Q: The target is a BlaI/MecI/CopY family transcriptional regulator from Clostridium, and the binder is a nanobody.

Target: MMDLKKLPQTELEVMNLIWSNEETLSTNQVAEIITLQKGWKAGTTATLLKRLIKKDFLSAEKRGKQFYYFPKVEEKEYKSLETKEFLKNIHGNSLTSLVSMLHDTKDILSDEDLEKLDRMIKNR

Starting binder: QLQLVESGGGLVQAGGSMRLSCAASGSSSNYATGWHRQAPGKQRELVAAITSGSTRYDDSVKGRFTISRDNTKNTVYLQMNSLKVEDTAVYYCARLEKLPDGEAYWGQGTQVTVSS

Folding the sequences together gives this model.
């Protein structure tokens, strides 16, 4: 099992950008998009990228005069981690508890969502 | 002084098309530009962005909207196709002036209204 750590929200925002983009992004491109989205300064983005590399979430490759960033941890892997930790820490590893809470909490699941989930379970 | 002017908004029927323009008075062609929108009662959101080598779209507009740039006119466009009533909003362009500490310059906004 990888020694995968939960990310601070700021670092997660950078990973979300990288995971969601079809094309590989350079340092400047990441900074530009994050500044447009969140208003963060470019220096902040560079610091977050460096932290993500140190945590083995990203690798960087020099292409010409710029560095480009590649995820070493995929989005599905990270979501699986967060889901397992949430299930463990909040619901005591009880899937029934989690599903019951989702069902019992207004405005989380529509009837349409429940039908989609039923189909997913049957077609697994 | 960098000044941004949006134009091209107005009233359009659902299913129709419209092109927004964001003209800048500055000389640089390499600044990243984003189109944002704010519907009544909603937070302003980034809809599309164009950088030096990439474009990016919010999922709600992928396949319908296209951002492009004409460096000879220092203008960024947002082509909006297959418009929906929920696309109704004030559209703003924002342009980054400088890296690494660039600030976004904002236009005054242009109203887009999509009628059913």
């Amino acid at each position: 099992m990888m020694d995968l750590k939960k990310l601070p929200q700021t670092e997660l925002e950078v990973m979300n950008l990288i995971w969601s983009n079809e094309e590989t992004l350079s340092t400047n491109q990441v900074a530009e998009i994050i500044t447009l989205q969140k208003g963060w300064k470019a220096g902040t983005t560079a610091t977050l990228l460096k932290r993500l590399i140190k945590k083995d979430f990203l690798s960087a490759e020099k292409r010409g005069k710029q560095f480009y960033y590649f995820p070493k941890v995929e989005e599905k892997e990270y979501k699986s981690l967060e889901t397992k930790e949430f299930l463990k820490n909040i619901h005591g590893n009880s899937l029934t508890s989690l599903v019951s809470m989702l069902h019992d909490t207004k405005d989380i699941l529509s009837d349409e969502d429940l039908e989609k989930l039923d189909r997913m379970i049957k077609n697994r | 002084q960098l000044q941004l002017v949006e134009s091209g908004g107005g009233l359009v029927q659902a299913g129709g098309s419209m092109r927004l323009s964001c003209a800048a008075s500055g000389s640089s062609s390499n600044y990243a530009t984003g189109w944002h929108r704010q519907a009544p009662g909603k937070q302003r959101e980034l809809v599309a962005a164009i950088t030096s080598g990439s474009t990016r779209y919010d999922d709600s507009v992928k396949g319908r909207f296209t951002i492009s740039r004409d460096n000879t006119k220092n203008t960024v466009y947002l082509q909006m196709n297959s418009l929906k009533v929920e696309d109704t909003a004030v559209y703003y362009c924002a342009r980054l002036e400088k890296l690494p500490d660039g600030e976004a310059y904002w236009g005054q906004g242009t109203q887009v209204t999509v009628s059913s």

Where is the site?

A: It centers on a helical stretch including target Glu32, Ile33 and Leu36, with loops nearby. Numbering is sequential along each chain, not by an antibody scheme. None of these binders has been made or tested; structures and outcomes alike are computed.

Q: Good or bad for binding: Thr33Leu with Pro100Ile in the nanobody?

A: Very bad, by prediction. Binder Thr33 in CDR1 only grazes target Leu36, and Pro100 in CDR3 grazes target Ala42 and Gly43. The variant cannot be placed reliably, so contacts don't explain the drop. The starting binder remains the template, the best design so far.

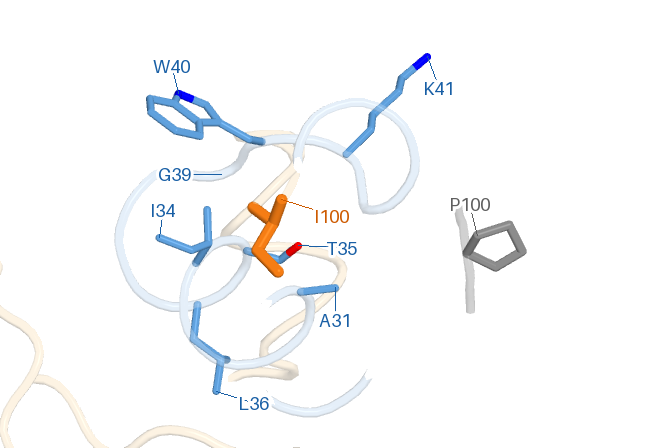
Pro100Ile overlaid on the earlier pose, with the old side chain gray, the new one orange and target residues, including Thr35 and Trp40, blue. Only one of the repeated predictions is pictured each time, with dashes for its possible hydrogen bonds; the discussion ignores those that don't recur across predictions.

Q: If we swap in Ser52Asp, Arg56Phe and Leu96Val, does the binder hold on any differently?

A: Yes, it is predicted to hold far better. In CDR2, Phe56 loses arginine's hydrogen bond to target Ser20 but still rests on target Leu17 and Ile33, a hydrophobic pair that plausibly prefers an uncharged ring. Ser52 only brushed target Glu32, whereas Asp52's backbone hydrogen-bonds to target Gln29. In CDR3, Val96 retains target Thr35 and Leu36 but loses Glu32. Binder Ser54 and Lys62 gain hydrogen bonds to target Glu23 and the Ser20 backbone, respectively. No mutation earns sole credit, and all three enter the template.

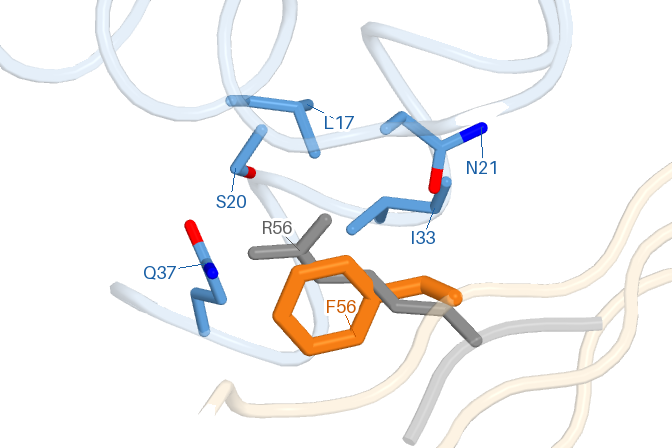
Arg56Phe beside target Leu17, Ser20 and Ile33.

Q: Say what Ala94Trp with Val96His does to the interaction.

A: It loosens the modelled interaction greatly. Ala94 lay at the edge of target Leu36, and Val96 sat against target Thr35 and Leu36. No dependable pose emerges, perhaps because the larger side chains crowd this helix.

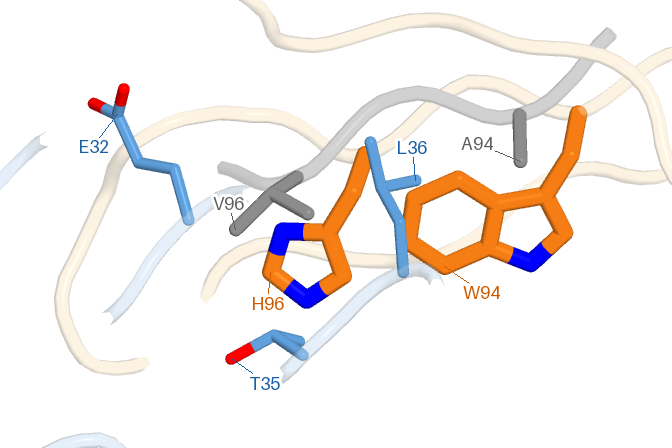
Val96His and Ala94Trp with target Glu32, Thr35 and Leu36.

Q: Is Gly34Val with Asp101Ile good or bad for binding?

A: Very bad, the prediction says. Gly34 in CDR1 skimmed target Leu36, and Asp101 in CDR3 skimmed target Lys41 and Ala42. With the variant's placement uncertain, the cause stays open.

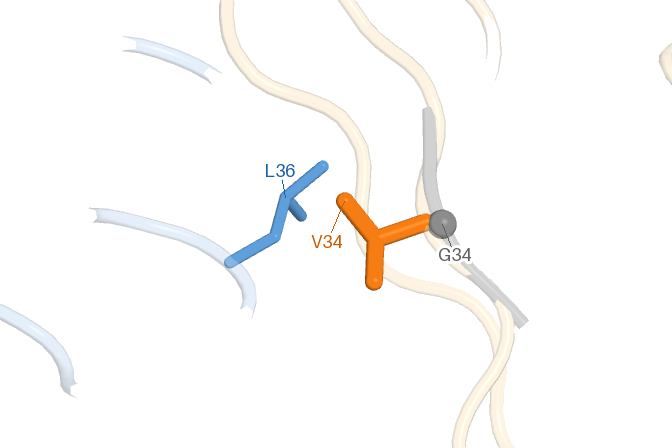
Gly34Val overlaid on the earlier pose, near target Leu36.

Q: Does the hold change with Thr51Asn and Phe56Tyr?

A: Yes, the binder is expected to lose some hold. Position 51 trades packing on target Ile33 for hydrogen bonds to target Gln29 and Glu32, while binder Asp52 loses its bond to that glutamine. Tyr56 keeps the ring's packing and adds a hydrogen bond to target Gln37. The new bonds may not repay the cost of pulling polar groups out of water.

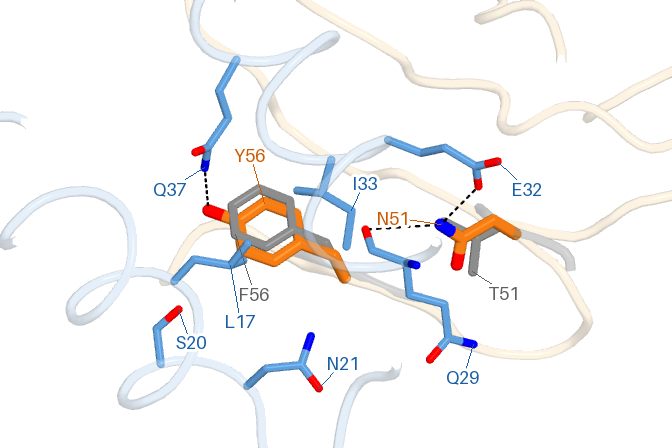
Phe56Tyr and Thr51Asn among target Leu17, Gln29, Glu32, Ile33 and Gln37.

Q: What do Asp52Arg and Ser54Arg do to the interaction?

A: They loosen it sharply in the prediction. Arg54 replaces serine's hydrogen bond to target Glu23 with a salt bridge and also bonds to target Asn21. But Arg52 loses the backbone bond to target Gln29, and binder Lys62 releases target Ser20. Two long, positive side chains may unsettle this loop's fit.

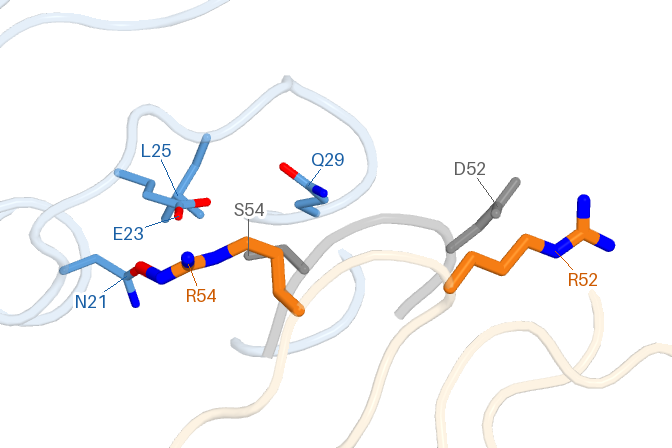
Ser54Arg and Asp52Arg near target Asn21, Glu23 and Gln29.

Q: Good or bad: Val96Leu with Pro100Arg?

A: Good, with better predicted binding. Leu96 reaches target Glu32 as well as the Thr35 and Leu36 that valine touched. Position 100 has no lasting contact before or after. Leucine's reach is a plausible reason, though this trial doesn't isolate it. Both mutations join the template.

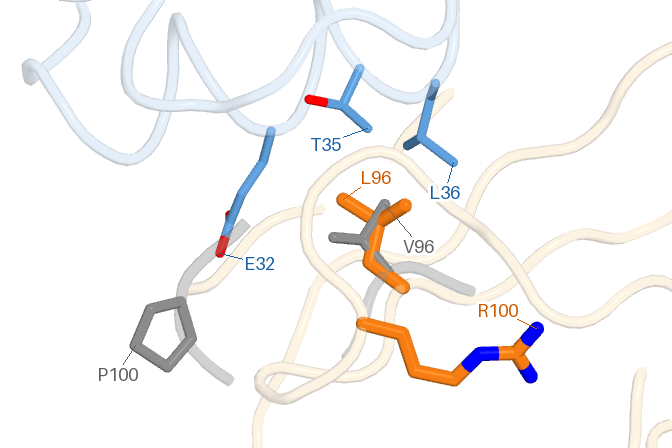
Val96Leu and Pro100Arg with target Glu32, Thr35 and Leu36.

Q: If we swap in Ala32Asp, Phe56Tyr and Ala94Arg, is the hold any different?

A: Yes, the computed hold is far weaker. Like alanine, Asp32 lies against target Glu32, but it brings a negative charge that probably repels it. Tyr56 keeps the ring's contacts, and Arg94 goes from alanine's light touch to a hydrogen bond with target Leu36's backbone. Meanwhile, binder Leu46 and Thr51 lose their packing on target Leu36 and Ile33, respectively.

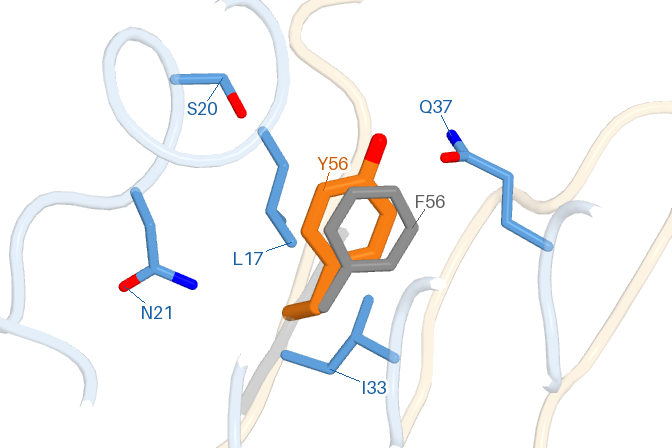
Phe56Tyr beside target Leu17, Ile33 and Gln37.

Q: Say what Asp101Leu with Glu103Ser does to the interaction.

A: It is predicted to loosen it greatly. In this template, Asp101 leans on target Lys41 and hydrogen-bonds to target Ala42's backbone, while Glu103 grazes target Thr35. The variant has no trustworthy pose, but leucine's side chain cannot make that bond, which may contribute.

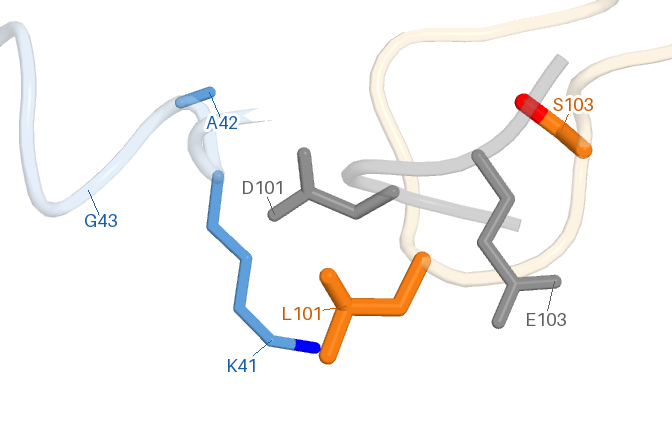
Asp101Leu and Glu103Ser overlaid on the earlier pose, with target Lys41, Ala42 and Gly43.

Q: Are Ser54Glu and Ala104Val good or bad for binding?

A: Very bad, as modelled. Ser54 hydrogen-bonded to target Glu23 and touched target Gln29, while Ala104 had no stable contact. Glutamate might repel target Glu23, though there is no reliable pose to confirm it.

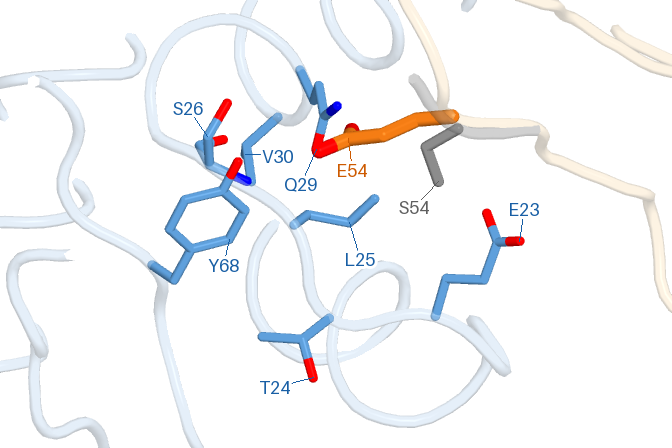
Ser54Glu overlaid on the earlier pose, near target Glu23, Leu25 and Gln29.

Q: With Thr55Leu and Asp101Met, does the binder hold on differently?

A: Yes, its predicted hold weakens. Thr55's backbone hydrogen bonds to target Asn21 and Glu23 fade to glancing contact with leucine. Met101 gives up aspartate's contacts with target Lys41 and Ala42. Either loss could matter.

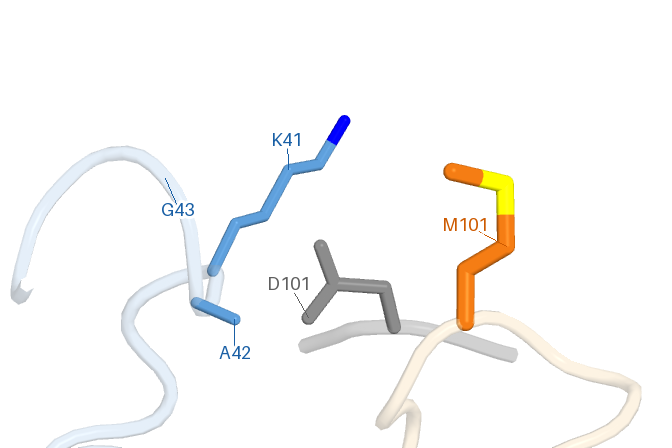
Asp101Met with target Lys41, Ala42 and Gly43.

Q: What happens to the interaction with Ala32Asn, Ser54Asn and Gly102Asn?

A: It is expected to become much looser. Asn32 adds a hydrogen bond to its packing on target Glu32, but Asn54 leaves target Glu23 and Gln29 for Leu25. Position 102 stays peripheral. Binder Thr51, Thr55 and Asp101 also lose contacts, suggesting a wider shift in fit.

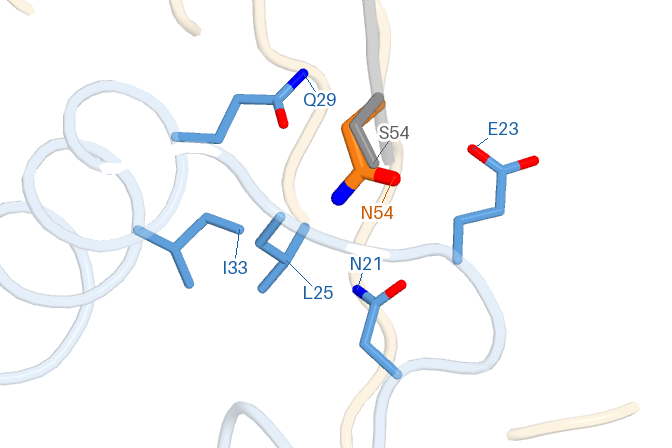
Ser54Asn among target Glu23, Leu25 and Gln29.

Q: Good or bad for binding: Tyr31Phe with Asp52Asn?

A: Neither, as predicted binding is about the same. Neither ring at 31 steadily touches the target. Asn52 keeps the bond to target Gln29, which uses the binder's backbone and so may not need aspartate's charge. The template is unchanged.

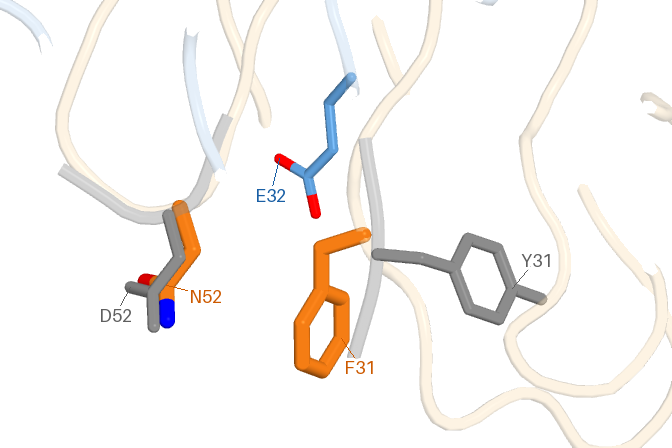
Asp52Asn and Tyr31Phe with target Glu32.

Q: If we swap in Thr51Asp, Gly53Tyr and Phe56Arg, does the hold change?

A: Yes, the modelled hold falls steeply. Thr51 and Phe56 both rested on target Ile33, and Gly53 skirted target Glu23 and Gln29. No convincing pose remains. Charges beside a hydrophobic patch may hurt, as may added bulk at 53.

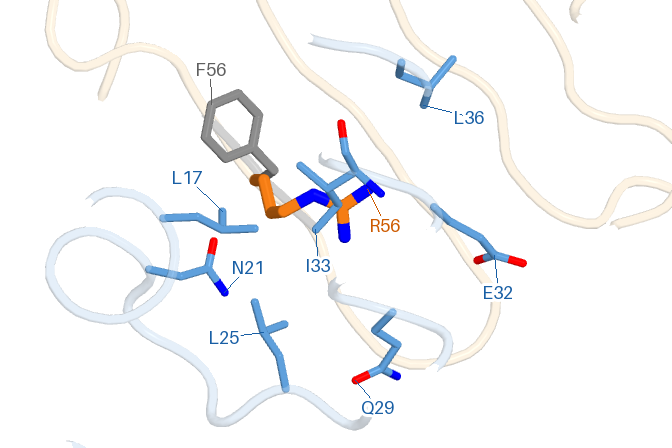
Phe56Arg overlaid on the earlier pose, near target Leu17, Asn21 and Ile33.

Q: Say what Gly53Pro with Gly102Tyr does to the interaction.

A: It loosens the predicted interaction. Pro53, like glycine, hardly meets target Glu23 and Gln29. Tyr102 turns faint contact into packing against target Ala31, Glu32, Thr35 and Ala42. These contacts don't explain the decline, though lost glycine flexibility might.

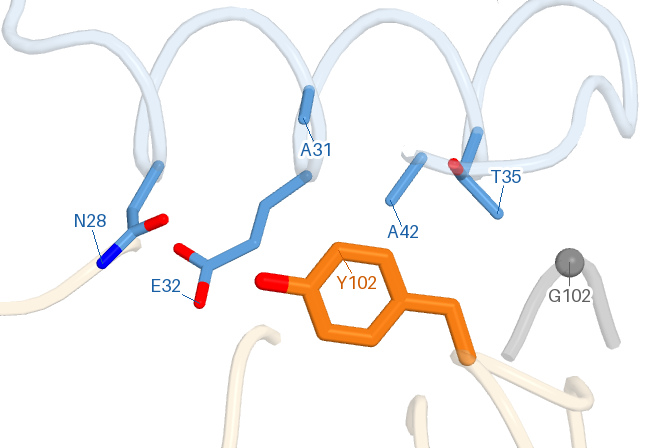
Gly102Tyr near target Ala31, Glu32, Thr35 and Ala42, with the old binder overlaid on the new pose.

Q: Are Tyr31Phe, Phe56Leu and Leu96Phe good or bad together?

A: Bad, by prediction. Phe31 now brushes target Glu32, and Leu56 still covers target Leu17 and Ile33. Phe96 gains target Ala42 but leaves Leu36, which binder Leu46 also loses. Hydrogen bonds form elsewhere, yet binder Thr55 loses those to target Asn21 and Glu23. The reshaped side chains may seat the binder less well.

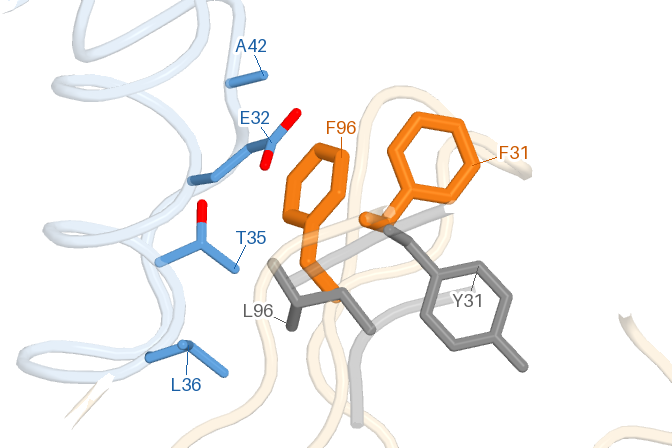
Leu96Phe and Tyr31Phe with target Glu32, Thr35, Leu36 and Ala42.

Q: Which design is best overall?

A: The template from the seventh trial, which differs from the start by Ser52Asp, Arg56Phe and Pro100Arg. Its predicted binding is far better than the start's, with moderate confidence in the interface.

Final binder: QLQLVESGGGLVQAGGSMRLSCAASGSSSNYATGWHRQAPGKQRELVAAITDGSTFYDDSVKGRFTISRDNTKNTVYLQMNSLKVEDTAVYYCARLEKLRDGEAYWGQGTQVTVSS

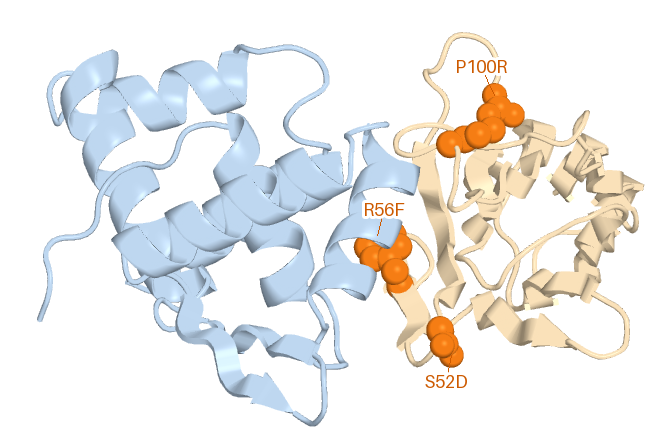
The final complex, with the target pale blue, the binder pale orange and side chains that differ from the start as orange spheres.

Q: What does this target want from a binder?

A: The predictions favor a hydrophobic center: binder Phe56 on target Leu17 and Ile33, compact Thr51 on that same isoleucine, and Leu96 with framework His36 and Leu46 around target Leu36. At the edges, they favor short polar residues: binder Ser54 bonding to target Glu23, Asp101 beside target Lys41 and Ala42, and backbone bonds from Thr55 and from aspartate or asparagine at 52.

They disfavor acids at binder 32 and 54 facing target glutamates, arginines at 52 and 54 together, hydrophobic replacements at 101, and bulky residues at 94 or in place of the glycines tried. Because mutations always come in groups here, these preferences are inferences. Overall, the predictions favor preserving the central packing and loop hydrogen bonds over adding contacts at their expense.